Side-chain substitutions in a nanobody against an actinomycete peptidase

The surface covered by this nanobody, on a peptidase from Actinomycetes, combined a helical stretch rich in tryptophan and isoleucine with nearby strands and loops bearing hydrophobic side chains, hydroxyl groups and arginines. All structures and binding effects described here were computed rather than measured.

Target sequence: MQLPQWLARFNRHVTNPIQRIWAGWAPTFGILEHVGRKSGKHYRTPLSVFGTDEGVAILLTYGPDRDWLKNLTAAGTADMRRHGKTIRVTDPRVVPRDEAVARVRGPIRKVLARLPFEQAVLLRRV

Starting nanobody: EVQLVESGGGLVKPGGSLRLSCAASGFTSRIVNMAWFRQAPGKEREFVSAILIQGITIYVDSVKGRFTISRDNAKNSLYLQMNSLRAEDTAVYYCAALAIDIDTEKRSPYWGQGTLVTVSS

Predicted starting complex, target first:
């Protein structure tokens, strides 16, 4: 996997392993495109997004009562901008922490395993 | 003008506490991730703590349990509560932010000018 150019330029100023960890987490967000259930308005919401075996995980650090999640659930599917590409995500499932951590891929999984969150939503990539 | 301005640094005795603030102003882009770094005299700038857009917090081991990062999204402000301060925490502390323009998806990093924390007997 090739690093994005903006991350490579950011990393030129980061020389120790801890600074590289911070810079490596900078691309852990995606932009969810969702439509208001009542208004019909289009929204683009940046969220912390982690890759999984079947798609992505989004942590519910503020709980599941979020408009973006309700909009996604009502529509059943949504587009997400991630890593410079559009992916389609579907089948939102709110799961406990341990299930989400078990499905997250890559070195970030060990960091997430130590964080005190209770729930996440899993999304399947179509 | 986009700015990150740190405040709250100062001189404190070991075991004491300080609360750093970072005010973000002039952003037309969405701030997604924020962090604190520090640079001790004669050393390279090092990571201290980060908070990601959904409140996920990350700490270097040496400050874990003593420092607490937090963020007020309404004010675009970042905080670092520093407890049980030690001499080795003496450094200039820098606020860092990653912003994204939602429409163009352009990503831009920003740094503050720093605030000095001195922990001395």

Numbering runs sequentially along each chain, without an antibody scheme. Each variant was built on and compared with the working design, meaning the best design up to that point.

1. In terms of predicted binding, Ile58→Leu/Arg107→Tyr was neither a gain nor a loss relative to the starting design. In CDR2, Ile58 had no steady contact, and leucine only grazed the target's Val111. In CDR3, Arg107 had rested against the target's Phe29, whereas tyrosine just brushed its Trp22. Neither new side chain appeared to bury much surface, and neither was kept.

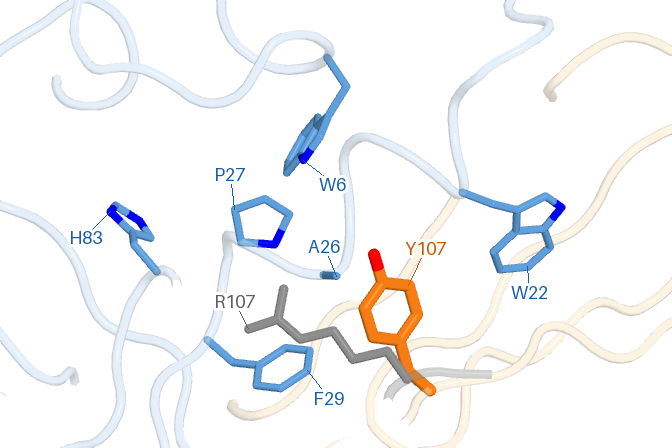
Arg107→Tyr, with the old side chain in gray, the new one in orange, and target residues including Trp22 and Phe29 in blue. Only one of the repeated predictions is pictured each time, with dashes for its possible hydrogen bonds; the description keeps to bonds found in a majority of the models.

2. The modeled complex suggested that Arg30→Lys did not appreciably change binding. Both side chains at this CDR1 position lay against the target's Pro46. Lysine retains the positive charge and long aliphatic stem, which probably made it an adequate stand-in. Arg30 stayed.

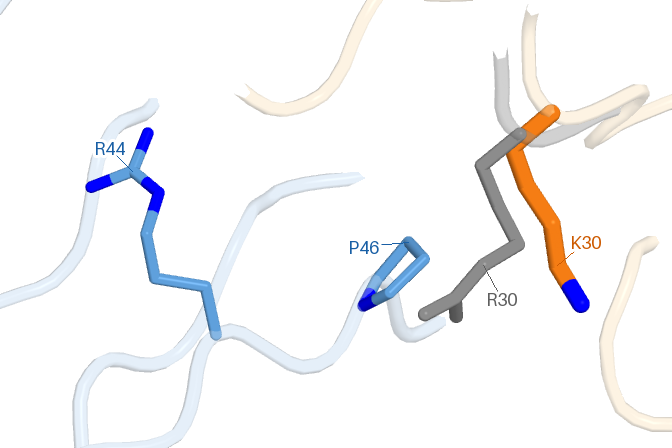
Arg30→Lys beside the target's Arg44 and Pro46.

3. Asn33→Ile/Ile58→Phe, when placed in the working design, favorably shifted predicted binding. Asn33 in CDR1 had contacted the target's Trp22, and isoleucine reached both that ring and Phe29. Phe58 met the target's Pro4, Trp25 and Leu115, where Ile58 had lacked a steady partner. The binder shifted, separating its Ile53 from the target's Ser48 and its Arg107 from Phe29. Extra nonpolar surface against aromatic rings plausibly outweighed those losses, although the credit could not be divided. Both substitutions were carried forward.

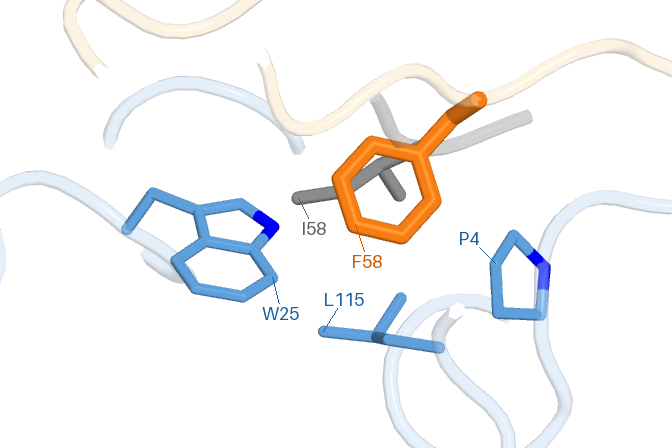
Ile58→Phe with the target's Pro4, Trp25 and Leu115.

4. The predicted grip of the Gln54→Asn/Ile100→Leu variant loosened. Gln54 in CDR2 had packed against the target's Leu47 and Ser48, hydrogen bonding to the Ser48 side chain and the backbones of Ser48 and Leu59. Asparagine touched the target's Phe29 and kept the bond to the Ser48 side chain, along with one from its own backbone to Thr61. It lost both bonds to the target backbone, presumably because it is one carbon shorter. In CDR3, Leu100 exchanged isoleucine's packing against the target's Phe29 for a glancing contact with Trp22. Either change could have been responsible, and both were dropped.

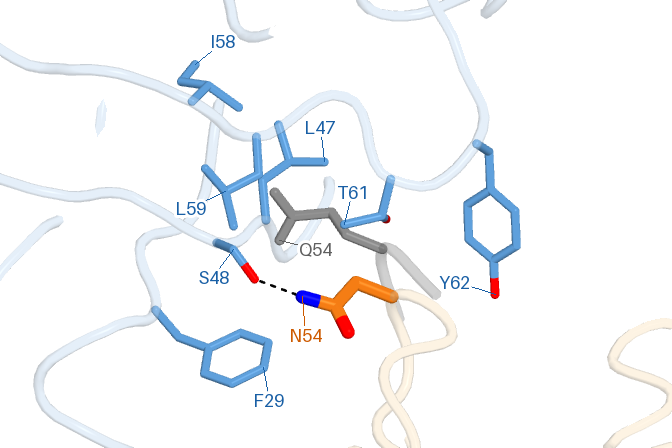
Gln54→Asn among target residues including Phe29, Ser48, Leu59 and Thr61.

5. For predicted binding, Arg30→Ser/Leu98→Gly was a large step backward from the working design. Arg30 had covered the target's Pro46, and Leu98 in CDR3 its Trp22. The variant could not be placed reliably on the target, so its contacts were unknown. Both substitutions remove packing surface, and glycine may also have made the loop floppier. The pair was discarded.

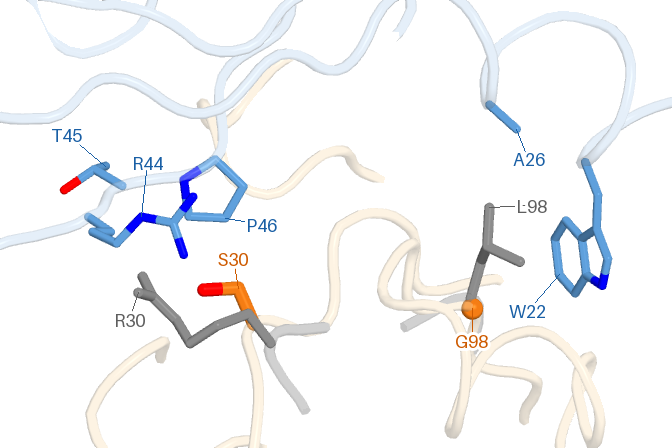
Arg30→Ser/Leu98→Gly overlaid on the earlier pose, near the target's Trp22 and Pro46.

6. Modeling suggested that Val32→Lys greatly loosened binding. Val32 in CDR1 had sat against the target's Phe29, and no dependable binding geometry emerged with lysine. A long, charged side chain probably fitted poorly where a compact hydrocarbon had met an aromatic ring. Valine was retained.

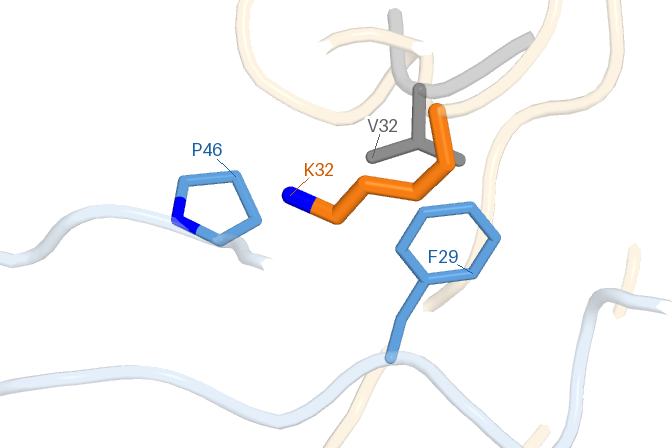
Val32→Lys superimposed on the earlier pose, beside the target's Phe29 and Pro46.

7. Introducing Ile102→Val/Pro109→Trp into CDR3 shifted computed binding unfavorably. Valine preserved isoleucine's packing against the target's Arg44 and Pro46, and its backbone hydrogen bond to Arg44, but no longer reached Ile31. Trp109 met the target's Ile18, where proline had made no steady contact. The binder also moved, bringing its framework Phe47 onto the target's Pro17 and Ile18. Its Gln54 gained a hydrogen bond to the target's Thr28 but lost the Leu47 contact and the bonds to the Ser48 and Leu59 backbones. The new contacts apparently did not repay the old ones, and neither substitution was kept.

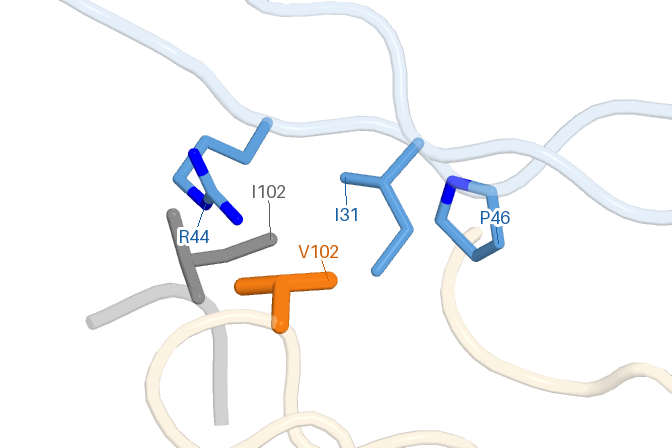
Ile102→Val with the target's Ile31, Arg44 and Pro46.

8. The modeled hold of the Gln54→Gly/Ile56→Ser variant weakened. With no side chain, Gly54 retained only its backbone hydrogen bond to the target's Thr61. Ile56 had nestled against the target's Leu59 and Leu115, while serine merely skimmed those residues and Thr61, and the binder changed position. CDR2 thus gave up polar and hydrophobic contacts together, which likely explained the decline. The working design stood.

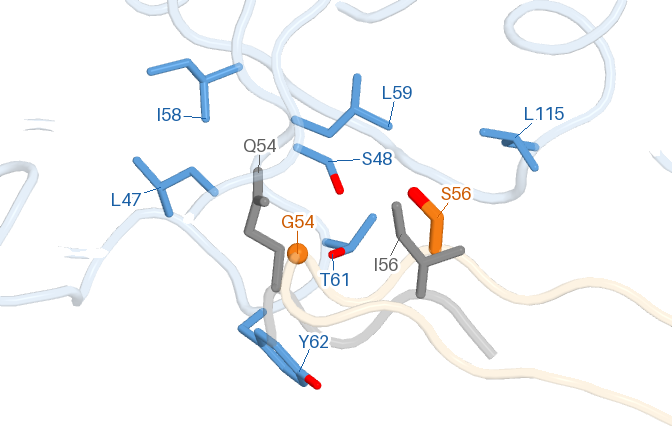
Gln54→Gly/Ile56→Ser near the target's Ser48, Leu59, Thr61 and Leu115.

9. In terms of expected binding, Gln54→Met/Pro109→Trp was a major setback. Methionine still touched the target's Ser48 and bonded to Thr61 through its backbone, but it has no amide to reproduce glutamine's side-chain hydrogen bonds. Trp109 again added contact with the target's Ile18. As the binder shifted, its Phe47 reached the target's Pro17, and its Phe58 left the target's Leu115 and met Ile21. The missing amide was a plausible cause, but tryptophan could have contributed. Both were set aside.

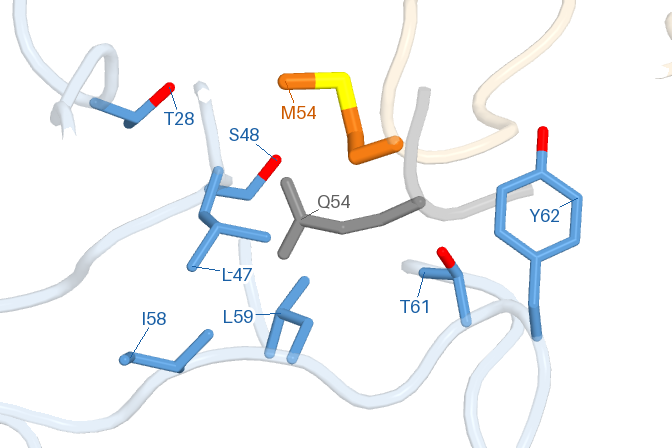
Gln54→Met among target residues including Leu47, Ser48, Leu59 and Thr61.

10. The modeled complex indicated that Ala97→Leu left binding essentially unchanged. Ala97 in CDR3 had no consistent partner, and leucine made only marginal contact with the target's Ile18. The added bulk seemed to be tolerated without filling a useful space, so alanine remained.

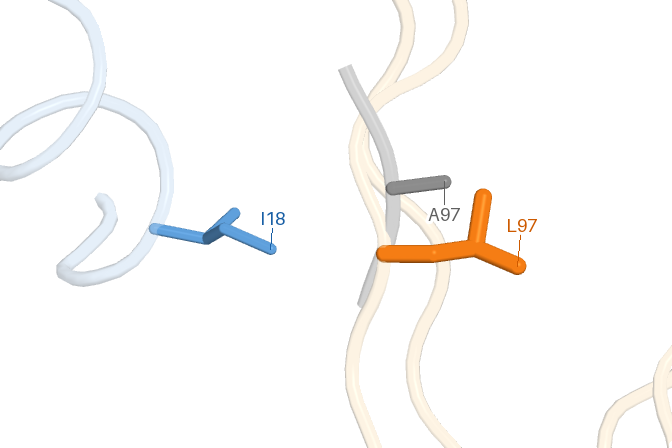
Ala97→Leu beside the target's Ile18.

11. Gly55→Trp/Leu98→Lys, when placed in the working design, shifted predicted binding sharply for the worse. Gly55 in CDR2 had lightly touched the target's Thr61 and Tyr62, while Leu98 had leaned on its Trp22. No trustworthy arrangement was found for the variant. Tryptophan may have crowded the target loop, or lysine may have brought charge into a nonpolar contact. Neither was carried forward.

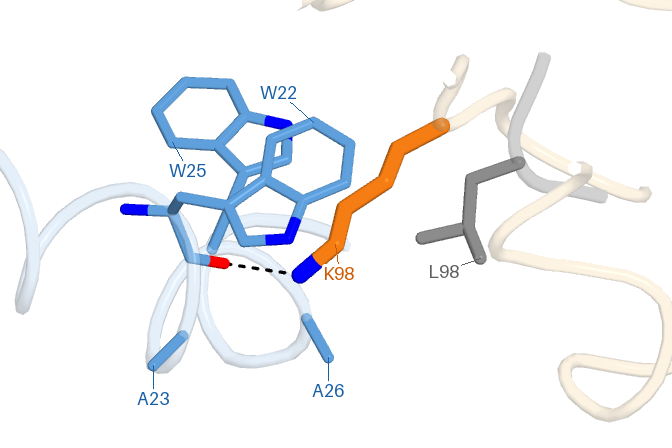
Leu98→Lys with the target's Trp22, Ala23, Trp25 and Ala26.

12. The computed grip of the Leu52→Lys variant neither tightened nor loosened. Leu52 in CDR2 had contacted the target's Trp25 and Phe29. Lysine kept Trp25 and traded Phe29 for a hydrogen bond to the target's Thr28. The charge was probably tolerated because the stem could pack while the tip found a polar partner. Leucine stayed.

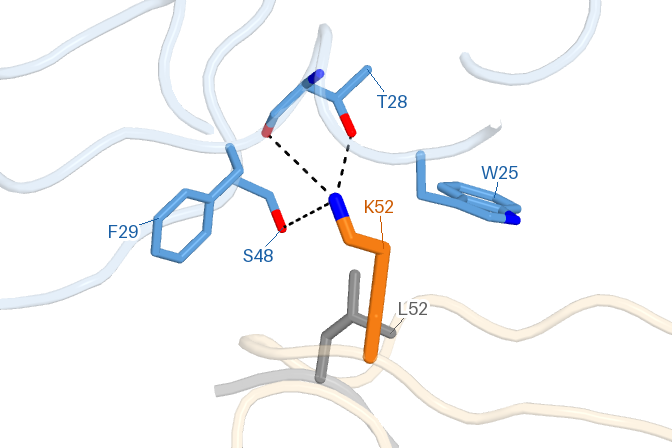
Leu52→Lys with the target's Trp25, Thr28, Phe29 and Ser48.

13. In terms of predicted binding, Phe58→Leu was an improvement over the working design. Phenylalanine had contacted the target's Pro4, Trp25 and Leu115, whereas leucine contacted its Met1 and Trp25. These contacts did not clearly explain the gain. Leu58 had also appeared in the neutral first variant, alongside Asn33 and Tyr107, so its value may have depended on the rest of the binder. It was carried forward.

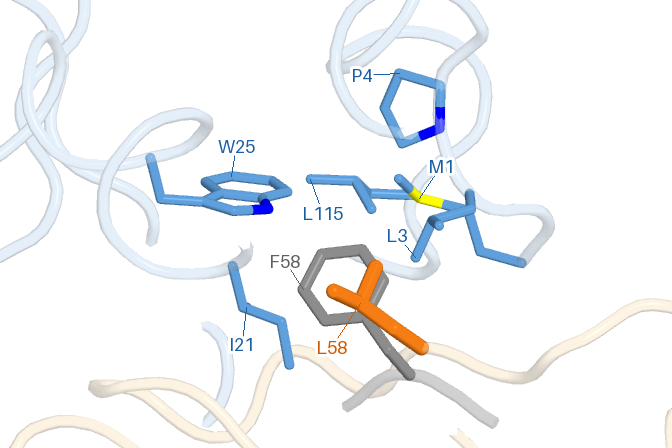
Phe58→Leu near the target's Met1, Pro4, Trp25 and Leu115.

14. Modeling suggested that Ile100→Arg, versus the working design, loosened binding severely. Ile100 had packed against the target's Trp22 and Phe29, and with arginine the binder's placement became uncertain. Arginine can stack on aromatic rings, but here its length and the cost of burying a charge probably outweighed any such benefit. Isoleucine was retained.

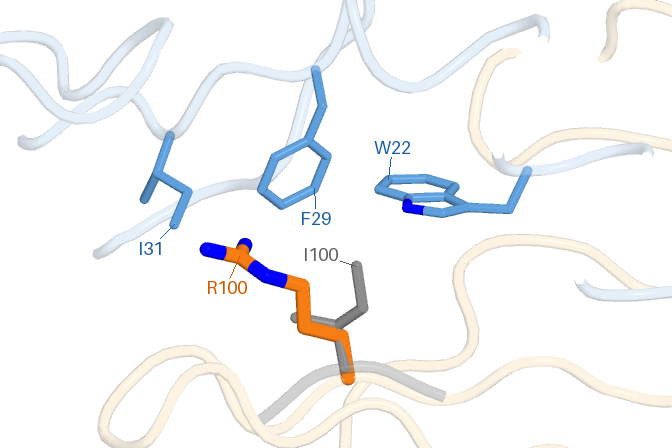
Ile100→Arg overlaid on the earlier pose, with the target's Trp22, Phe29 and Ile31.

15. Adding Arg30→Trp/Ala96→Val produced a large unfavorable shift in computed binding. Tryptophan lay against the target's Arg44 and Pro46 but lost the hydrogen bond that Arg30 by then made to the Arg44 backbone. In CDR3, Val96 packed against the target's Ile18, which alanine had only grazed. Elsewhere, the binder's Val32 regained the target's Phe29, its Ile33 lost the target's Ile18 and Ile21, and its Tyr59 lost a backbone hydrogen bond with the target's Met1. The added bulk may have disturbed the fit along the helix, though neither substitution was tested alone. Both were rejected.

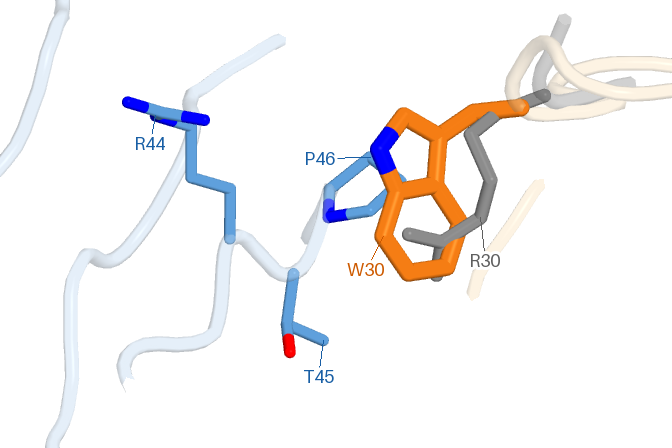
Arg30→Trp beside the target's Arg44, Thr45 and Pro46.

16. The predicted grip of the Ile53→Leu/Ile102→Leu variant tightened. Ile53 in CDR2 had contacted the target's Leu47, and leucine extended this to Phe29 and Pro46. Leu102 kept the packing against the target's Ile31, Arg44 and Pro46 and restored a backbone hydrogen bond to Arg44 that the working design had lost. The binder's Gln54 regained packing with the target's Ser48 but lost its bond to Leu59, while the binder's Phe47 and Tyr59 lost their respective interactions with the target's Leu3 and Met1. Branching one carbon farther from the backbone may have suited the strand surface at either position or both. The pair was kept.

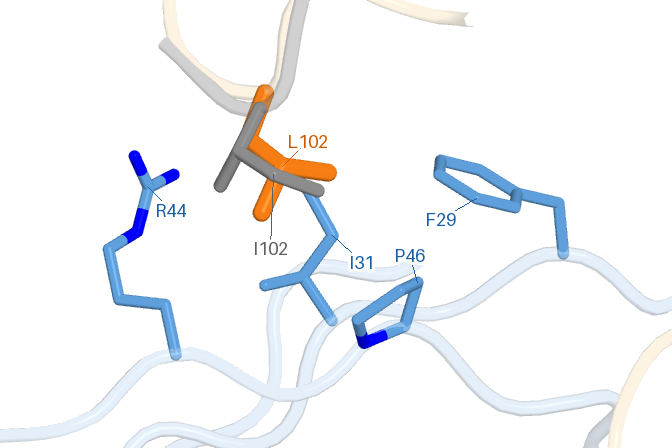
Ile102→Leu with the target's Phe29, Ile31, Arg44 and Pro46.

The best design overall carried Asn33→Ile/Ile53→Leu/Ile58→Leu/Ile102→Leu. Its predicted binding was far better than that of the starting nanobody, with moderate confidence in the modeled interface.

Final nanobody: EVQLVESGGGLVKPGGSLRLSCAASGFTSRIVIMAWFRQAPGKEREFVSAILLQGITLYVDSVKGRFTISRDNAKNSLYLQMNSLRAEDTAVYYCAALAIDLDTEKRSPYWGQGTLVTVSS

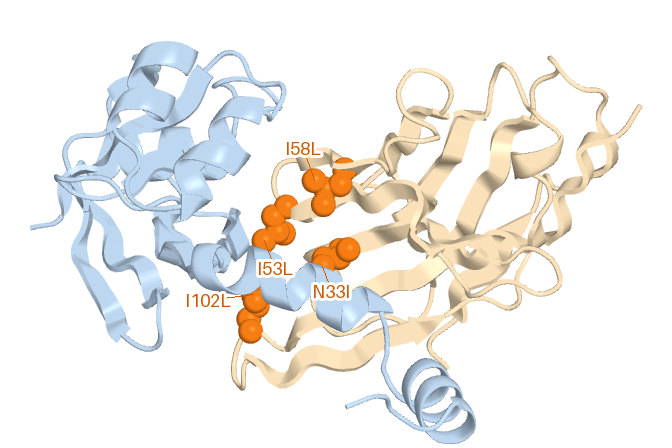
The whole final complex, with the target in pale blue, the binder in pale orange and side chains that differ from the start as orange spheres.

Against this target, the predictions favored branched aliphatic side chains over the helical patch and adjoining strands. The binder's Val32, Ile33, Leu98 and Ile100 gathered around the target's Trp22, with Ile100 also reaching Phe29. Its Leu52, Ile56 and Leu58 covered the target's Trp25, with leucine preferred to phenylalanine at 58. Leucines at binder positions 53 and 102, favored as a pair, flanked the target's Pro46.

The favored polar contacts centered on the binder's Gln54, whose amide reached the target's Ser48 backbone. Every variant replacing it fared worse, although each carried a second substitution. Arginine or lysine served at binder position 30, and the binder's Asp103 and Glu105 formed salt bridges with the target's Arg44 and Arg81, respectively, though neither acid was varied.

The clearest thing to avoid, by these predictions, was a long, positively charged side chain at binder position 32 or 100, whereas lysine was tolerated at 52, where it found a hydrogen-bond partner. Pairs that removed Leu98 or introduced tryptophan at 30, 55 or 109 were also disfavored, even where the larger side chain made new contacts.